Engineer: What surface does this minibinder cover on its target, a DUF1266 domain-containing protein from Bacteroidota?

Target: MLKELKSNSESYIVTCKQLWEAKIEPFEYLDYKPELQKKLEGIALNHKNQNRLSDFYQYLQEGQYWINLWTAYFLLEVFELKESDKLLGLNNEAGIIDFCFETVERNQPYLKKIIAKSNCEKWIKKKNDIQH

Starting binder: SELSEEERREIFLELLEIFKEARDKGYSTQELQEVAPELPPDQQEILRGILYAYLKLNQPPAYRERVYGQYKSPEAEEIFDSYKDEIHRVLFQ

Computed backbone of the complex, before any changes:
């Protein structure tokens, strides 16, 4: 099993790795999205459409390749979460929305591209104004 | 039967590279947990310590106990204390 693993090109994690290798960061492209970013969004949408929220938020625990940041972004933008939605299995008491905001805020200073950092900052402010 | 510290370190380094390779090939942390029972018991313990340390390094401070607490043990804490910089270097680069 562990001796030789097969790559899964349709994997959410592999697609995040490909974006990272292409030096595409979360928040860098909000309007004219690259094909790899569209592919990643499609994987997130498939999880939403199949009612697989708990499978998808497990990726919040994945720190490589900006997986956690991509996942927090898609959870907040795609899944139409409610305040009552909780991280079951990972943490029964944590609200998904709050956890995702913390994930984005914690990681925003470490984005390397000025445009990604700026877009993320504006996005946080916009979302906070809506949530208030 | 019991492993020396050097033998444990060698197993740790091998498992850490396997974990990195699996991650690079698209295996999630959850999927890696599902194959862990196929390992010898000593290797299972070390892998759980790597998972603990990886998740602990990976989480916002407010929520980290809630995510990684299921893997917490004296053995996992020892792996974290001893190897957190190596784990960070290998898995987050």

Analyst: It covers the target's N-terminal stretch, a central loop and neighbouring helices. All structures and outcomes here come from prediction, not from an assay.

Engineer: Binder Gln30 rests against target Gln58, and Leu91's backbone hydrogen-bonds to target Gln64. Does Gln30→Lys + Leu91→Phe weaken or strengthen the grip?

Analyst: It strengthens the predicted grip and becomes the incumbent, the design we build on. Both contacts persist, and Phe91 also packs against target Gln64. The ring may help, but this pair cannot apportion credit.

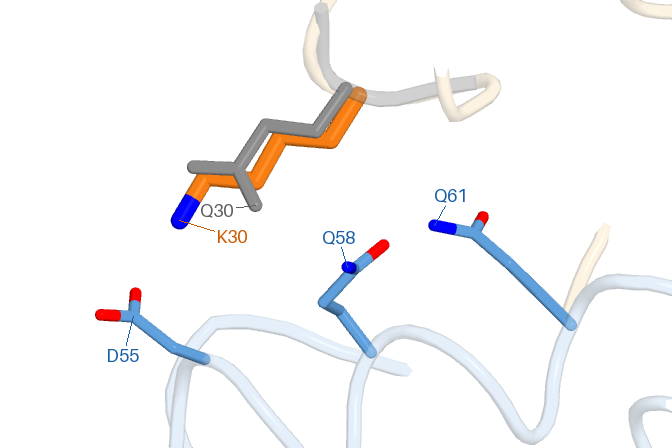
Gln30→Lys, old side chain gray and new orange, with target Asp55, Gln58 and Gln61 in blue. These views use one predicted model apiece and draw its polar contacts as dashes; the text goes by what most predictions agree on, which may be fewer bonds.

Engineer: Binder Ile11, in the first helix, has no steady target contact. Does Ile11→Leu favour binding or disfavour it?

Analyst: Neither, the prediction suggests, so Ile11 stays. Leucine finds no lasting partner either.

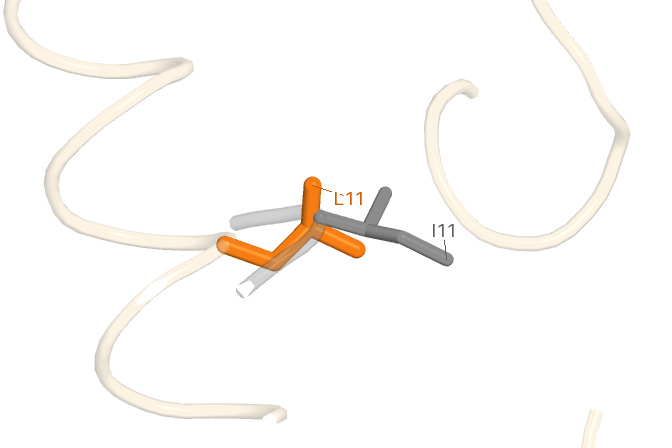
Ile11→Leu, with no target residue close enough to draw.

Engineer: Binder Asn58, in the third helix, hydrogen-bonds to the backbone of target Gln61 and Gly63. Does Asn58→Ser improve on the incumbent?

Analyst: Yes, predicted binding improves greatly, and serine is kept. Only the bond to target Gly63 remains; the shorter side chain may fit this loop more comfortably.

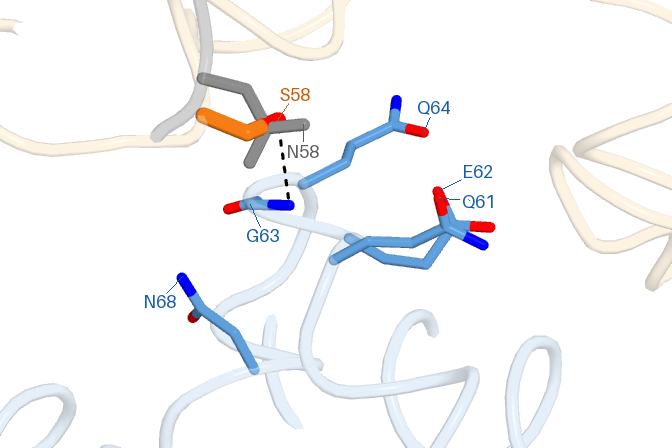
Asn58→Ser beside target Gln61, Gly63 and Gln64.

Engineer: Binder loop residue Pro60 lies against target Arg106. Does Pro60→Asp loosen or tighten the grip?

Analyst: It loosens the predicted grip sharply, and no reliable pose emerges. Aspartate might seem suited to arginine, but proline's rigidity probably matters more.

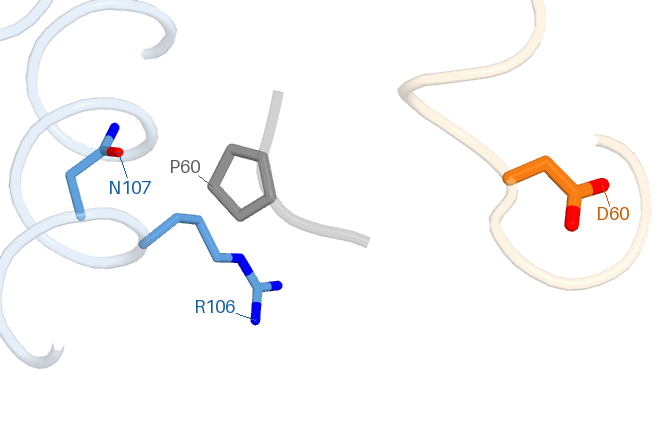
Pro60→Asp laid onto the earlier pose, with target Arg106 and Asn107.

Engineer: Binder Lys30 grazes target Gln58, and Gln59 hydrogen-bonds to target Gln61's backbone. Does Lys30→Gln + Gln59→Leu favour binding?

Analyst: It strongly disfavours it, as modelled. Gln30 meets target Gln58 and Leu59 meets target Gly63, but binder positions 58 and 59 lose their hydrogen bonds to the target backbone, a plausible cost.

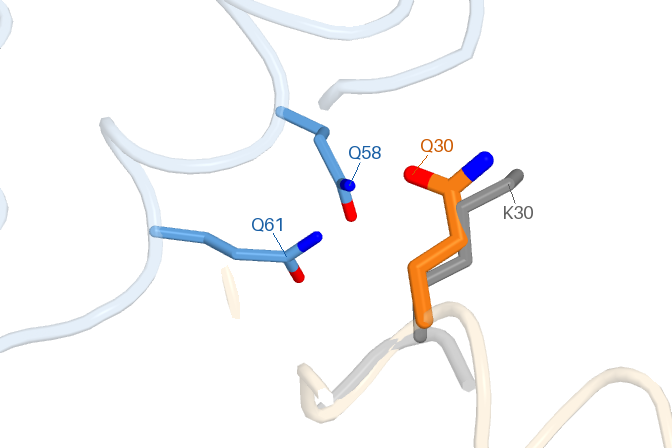
Lys30→Gln with target Gln58 and Gln61.

Engineer: Binder Phe91, in the fourth helix, leans on target Gln64. Does Phe91→Leu improve binding?

Analyst: No, predicted binding declines. The backbone hydrogen bond survives but the packing goes, suggesting that the ring itself contributes.

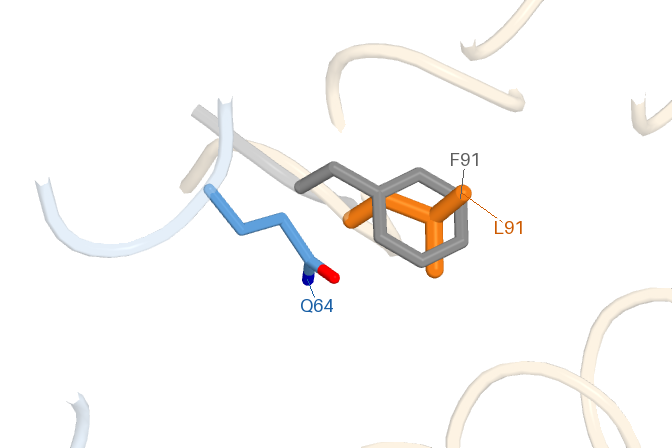
Phe91→Leu beside target Gln64.

Engineer: Binder loop residue Arg64 hydrogen-bonds to target Phe99 and Thr103, while Val67 touches target Gln61 and Phe99. Does Arg64→Leu + Val67→Phe weaken or strengthen the grip?

Analyst: Neither; the computed grip is essentially unchanged, and the incumbent stays. Leu64 loses contact while Phe67 additionally reaches target Leu60 and Leu90, so loss and gain may cancel.

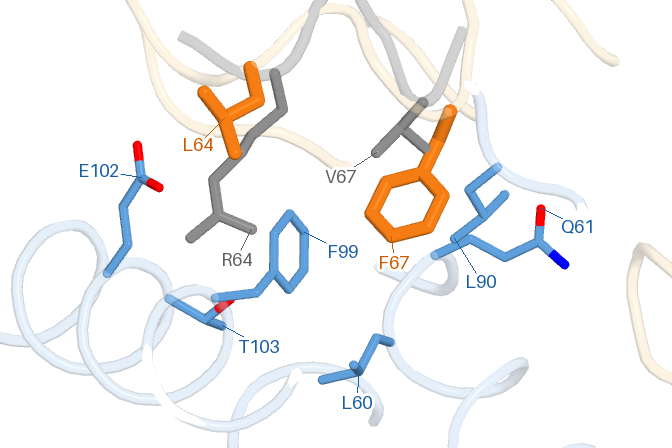
Arg64→Leu + Val67→Phe with target Leu60, Gln61, Leu90, Phe99 and Thr103.

Engineer: Binder Asp24 skims target Lys17, and Thr29 hydrogen-bonds to target Glu62. Is Asp24→Leu + Thr29→Arg favourable for binding?

Analyst: It is predicted to be very unfavourable, with no dependable pose. Arginine may be too long to replace threonine's hydroxyl, though either mutation could be responsible.

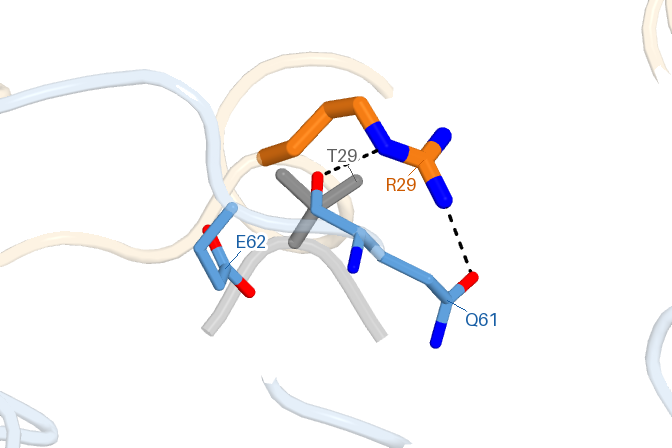
Thr29→Arg with target Gln61 and Glu62.

Engineer: Binder loop residue Tyr27 touches target Leu2 and Leu5; Arg66 brushes target Asn91 and Phe99. Does Tyr27→Trp + Arg66→Lys improve binding?

Analyst: Yes, predicted binding improves, making this the incumbent. Trp27 lies against target Leu5, while Lys66 sits near the like charge of target Arg106. The broader ring seems the likelier benefit, though it is not isolated here.

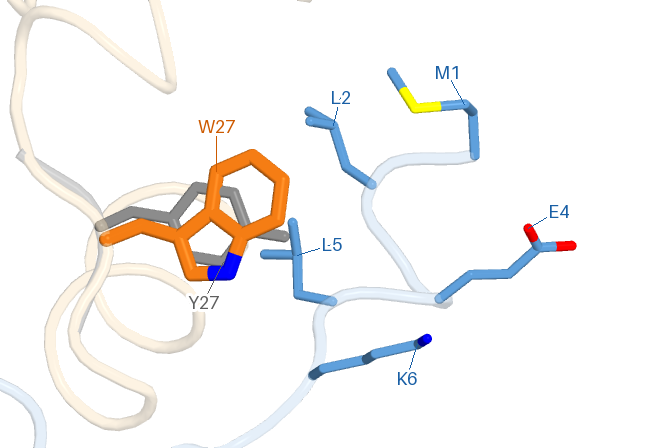
Tyr27→Trp with target Leu2, Leu5 and Lys6.

Engineer: Binder Tyr54 packs and hydrogen-bonds with target Glu62 and Gln64; Gly69 grazes target Asn91. What does Tyr54→Thr + Gly69→Glu do to the grip?

Analyst: It greatly weakens the modelled grip, and the pose shifts. Thr54 scarcely reaches target Gln61, and Glu69 has no steady partner. Losing tyrosine's reach probably removes an anchor.

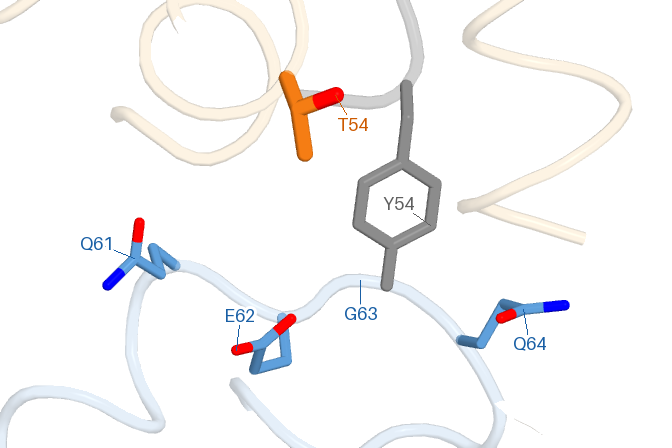
Tyr54→Thr with target Gln61 through Gln64.

Engineer: Binder Trp27 touches target Leu5, and Lys66 neighbours target Arg106. Does Trp27→Tyr + Lys66→Ala favour binding or disfavour it?

Analyst: Disfavours it, by prediction. Tyr27 keeps target Leu5 and hydrogen-bonds to target Lys6's backbone, while Ala66 removes the like-charge pairing. Apparently neither compensates for the smaller ring.

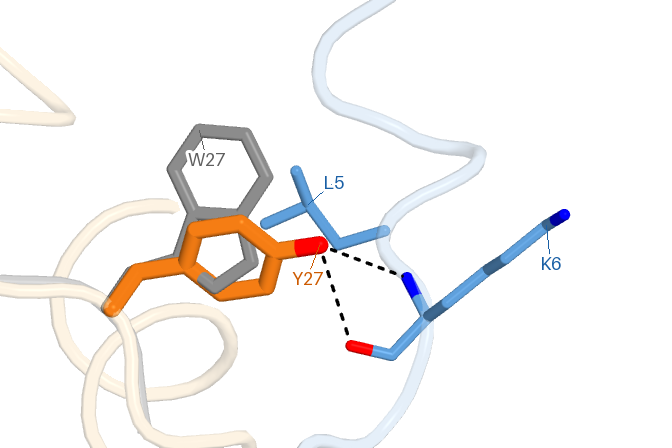
Trp27→Tyr with target Leu5 and Lys6.

Engineer: Binder Val35, in the second helix, touches target Leu2, and Trp27 still covers target Leu5. Does Trp27→Tyr + Val35→Ala improve binding?

Analyst: No, expected binding declines. Tyr27 again bonds to target Lys6, and Ala35 contacts target Met1 instead. The shared tyrosine mutation may explain both declines.

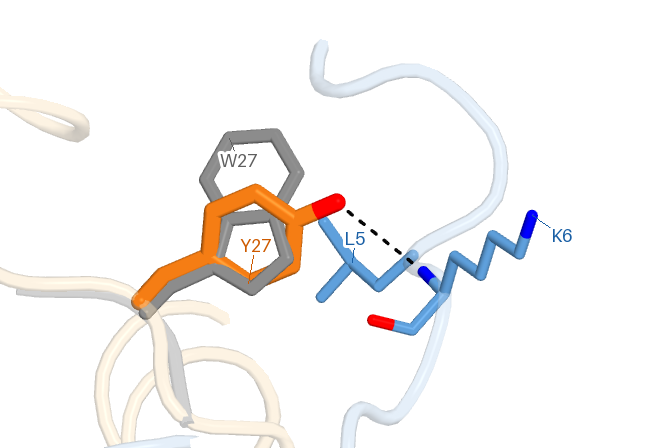
Trp27→Tyr beside target Leu5 and Lys6.

Engineer: Before moving on, the pairing that comes between those two is Trp27→Tyr + Gln70→Lys, where binder Gln70 skims target Gln61 and Gly89. Does it weaken or strengthen the grip?

Analyst: It weakens the predicted grip. Lys70 hardly reaches target Gly89, and Tyr27 again contacts target Leu5 and Lys6, leaving the ring change as the common suspect.

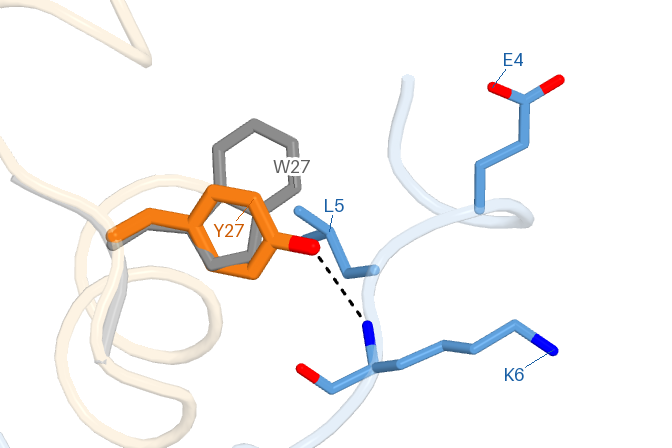
Trp27→Tyr in the Val35→Ala design, with target Glu4, Leu5 and Lys6.

Engineer: Does Trp27→Tyr alone, changing only the ring on target Leu5, favour binding?

Analyst: It disfavours predicted binding, which isolates tryptophan's contribution. Tyrosine still touches target Leu5, but in all four reversions binder Pro60 loses target Asn107 and Tyr110. Tryptophan may therefore help seat the whole binder.

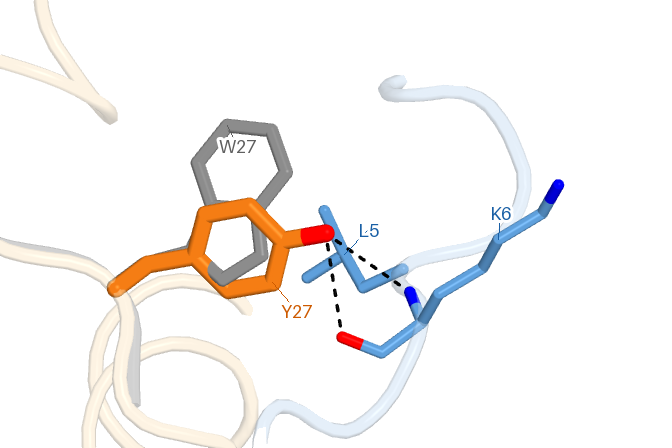
Trp27→Tyr near target Leu5 and Lys6.

Engineer: Binder Tyr68 rests on target Leu90 and Phe99, and Phe91 on target Gln64. Does Tyr68→Val + Phe91→Gly improve on the incumbent?

Analyst: No, computed binding falls steeply. Val68 has no steady contact, and Gly91 only grazes target Gln64. Removing two aromatic surfaces probably hurts, and glycine may also loosen the helix.

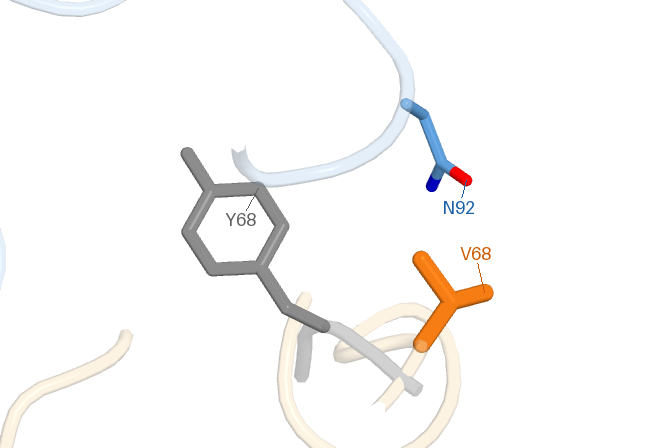
Tyr68→Val near target Asn92, with the old binder laid onto the new pose.

Engineer: Binder Gln59 has no steady contact in this incumbent. Does Gln59→Val loosen or tighten the grip?

Analyst: It loosens the predicted grip. Valine gains packing against target Gln61 and Phe99, but binder Pro60 loses target Asn107 and Tyr110, and binder Asp24 loses its salt bridge to target Lys17. The branched side chain may reposition the loop.

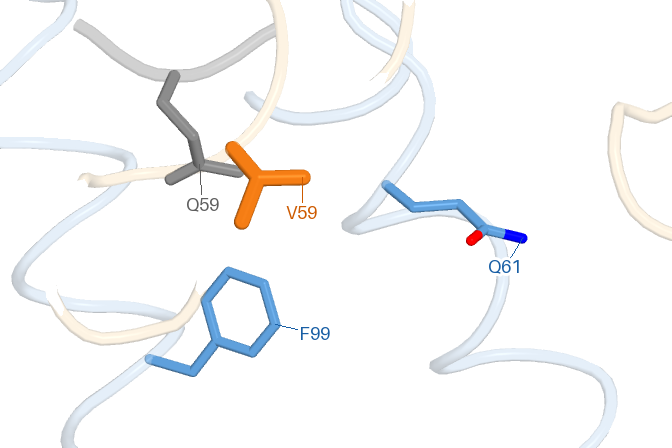
Gln59→Val near target Gln61 and Phe99, with the old binder laid onto the new pose.

Engineer: Binder Arg23 forms a salt bridge with target Glu62 and touches target Ile13, Gln64 and Tyr65; Tyr68 meets target Leu90 and Phe99. Does Arg23→Gln + Tyr68→Lys favour binding or disfavour it?

Analyst: Neither, it seems from the prediction, so the incumbent stays. Lys68 makes little contact, but Gln23 hydrogen-bonds to target Glu62 and Gln64, and binder Lys20 to target Gln64 and Tyr65, perhaps compensating.

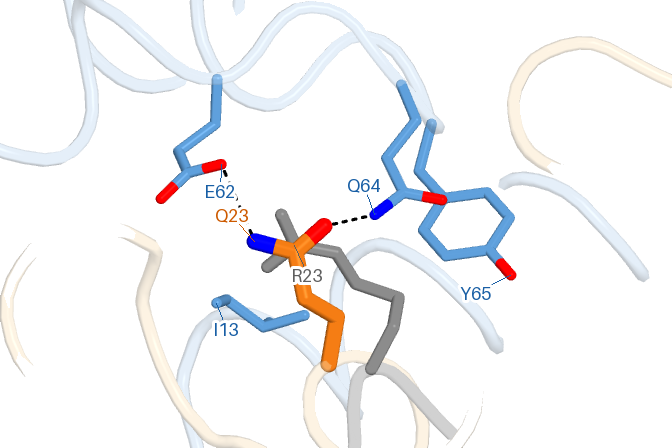
Arg23→Gln with target Ile13, Glu62, Gln64 and Tyr65.

Engineer: Binder loop residue Ser28 lightly contacts target Ile13, Gln58, Tyr59 and Glu62. Does Ser28→Thr improve binding?

Analyst: No, predicted binding drops sharply. Threonine packs against target Ile13 and Tyr59, while binder Pro60 loses target Asn107 and binder Tyr63 loses target Arg106. The extra methyl may act as a wedge.

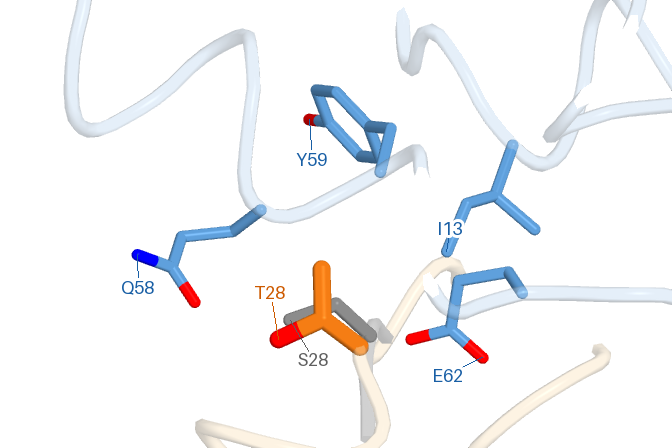
Ser28→Thr with target Ile13, Gln58, Tyr59 and Glu62.

Engineer: Which design is best overall?

Analyst: The one carrying Tyr27→Trp + Gln30→Lys + Asn58→Ser + Arg66→Lys + Leu91→Phe. Its interface is confidently modelled, and its predicted binding is far better than the starting binder's.

Final binder: SELSEEERREIFLELLEIFKEARDKGWSTKELQEVAPELPPDQQEILRGILYAYLKLSQPPAYREKVYGQYKSPEAEEIFDSYKDEIHRVFFQ

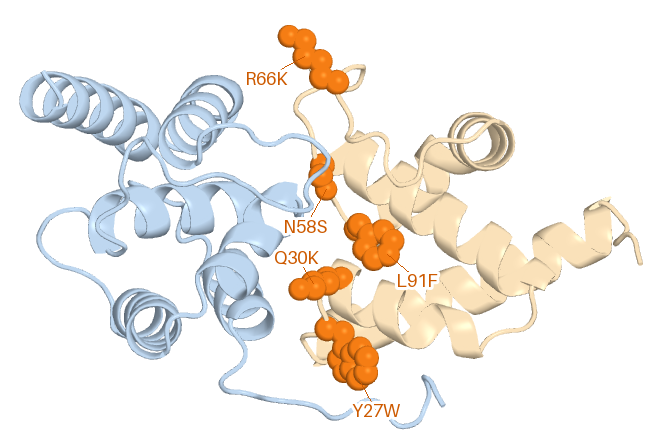
The final complex, target pale blue and binder pale orange, with side chains that differ from the start as orange spheres.

Engineer: What does this target want from a binder?

Analyst: The predictions favour a close fit around the target's Glu62–Gln64 loop, with a small serine at binder position 58 and an aromatic ring at 91, plus tryptophan at 27 against target Leu5. They also favour keeping binder Pro60, Gln59 and the small Ser28. The hydroxyls of binder Thr29 and Tyr54 appear to suit target Glu62, though that evidence comes from paired mutations, and neither new lysine has an isolated benefit.

They argue against aspartate at binder position 60, aliphatic side chains at 59, extra bulk at 28 and smaller residues at 27 or 91. A new local contact can come at the expense of others across the interface.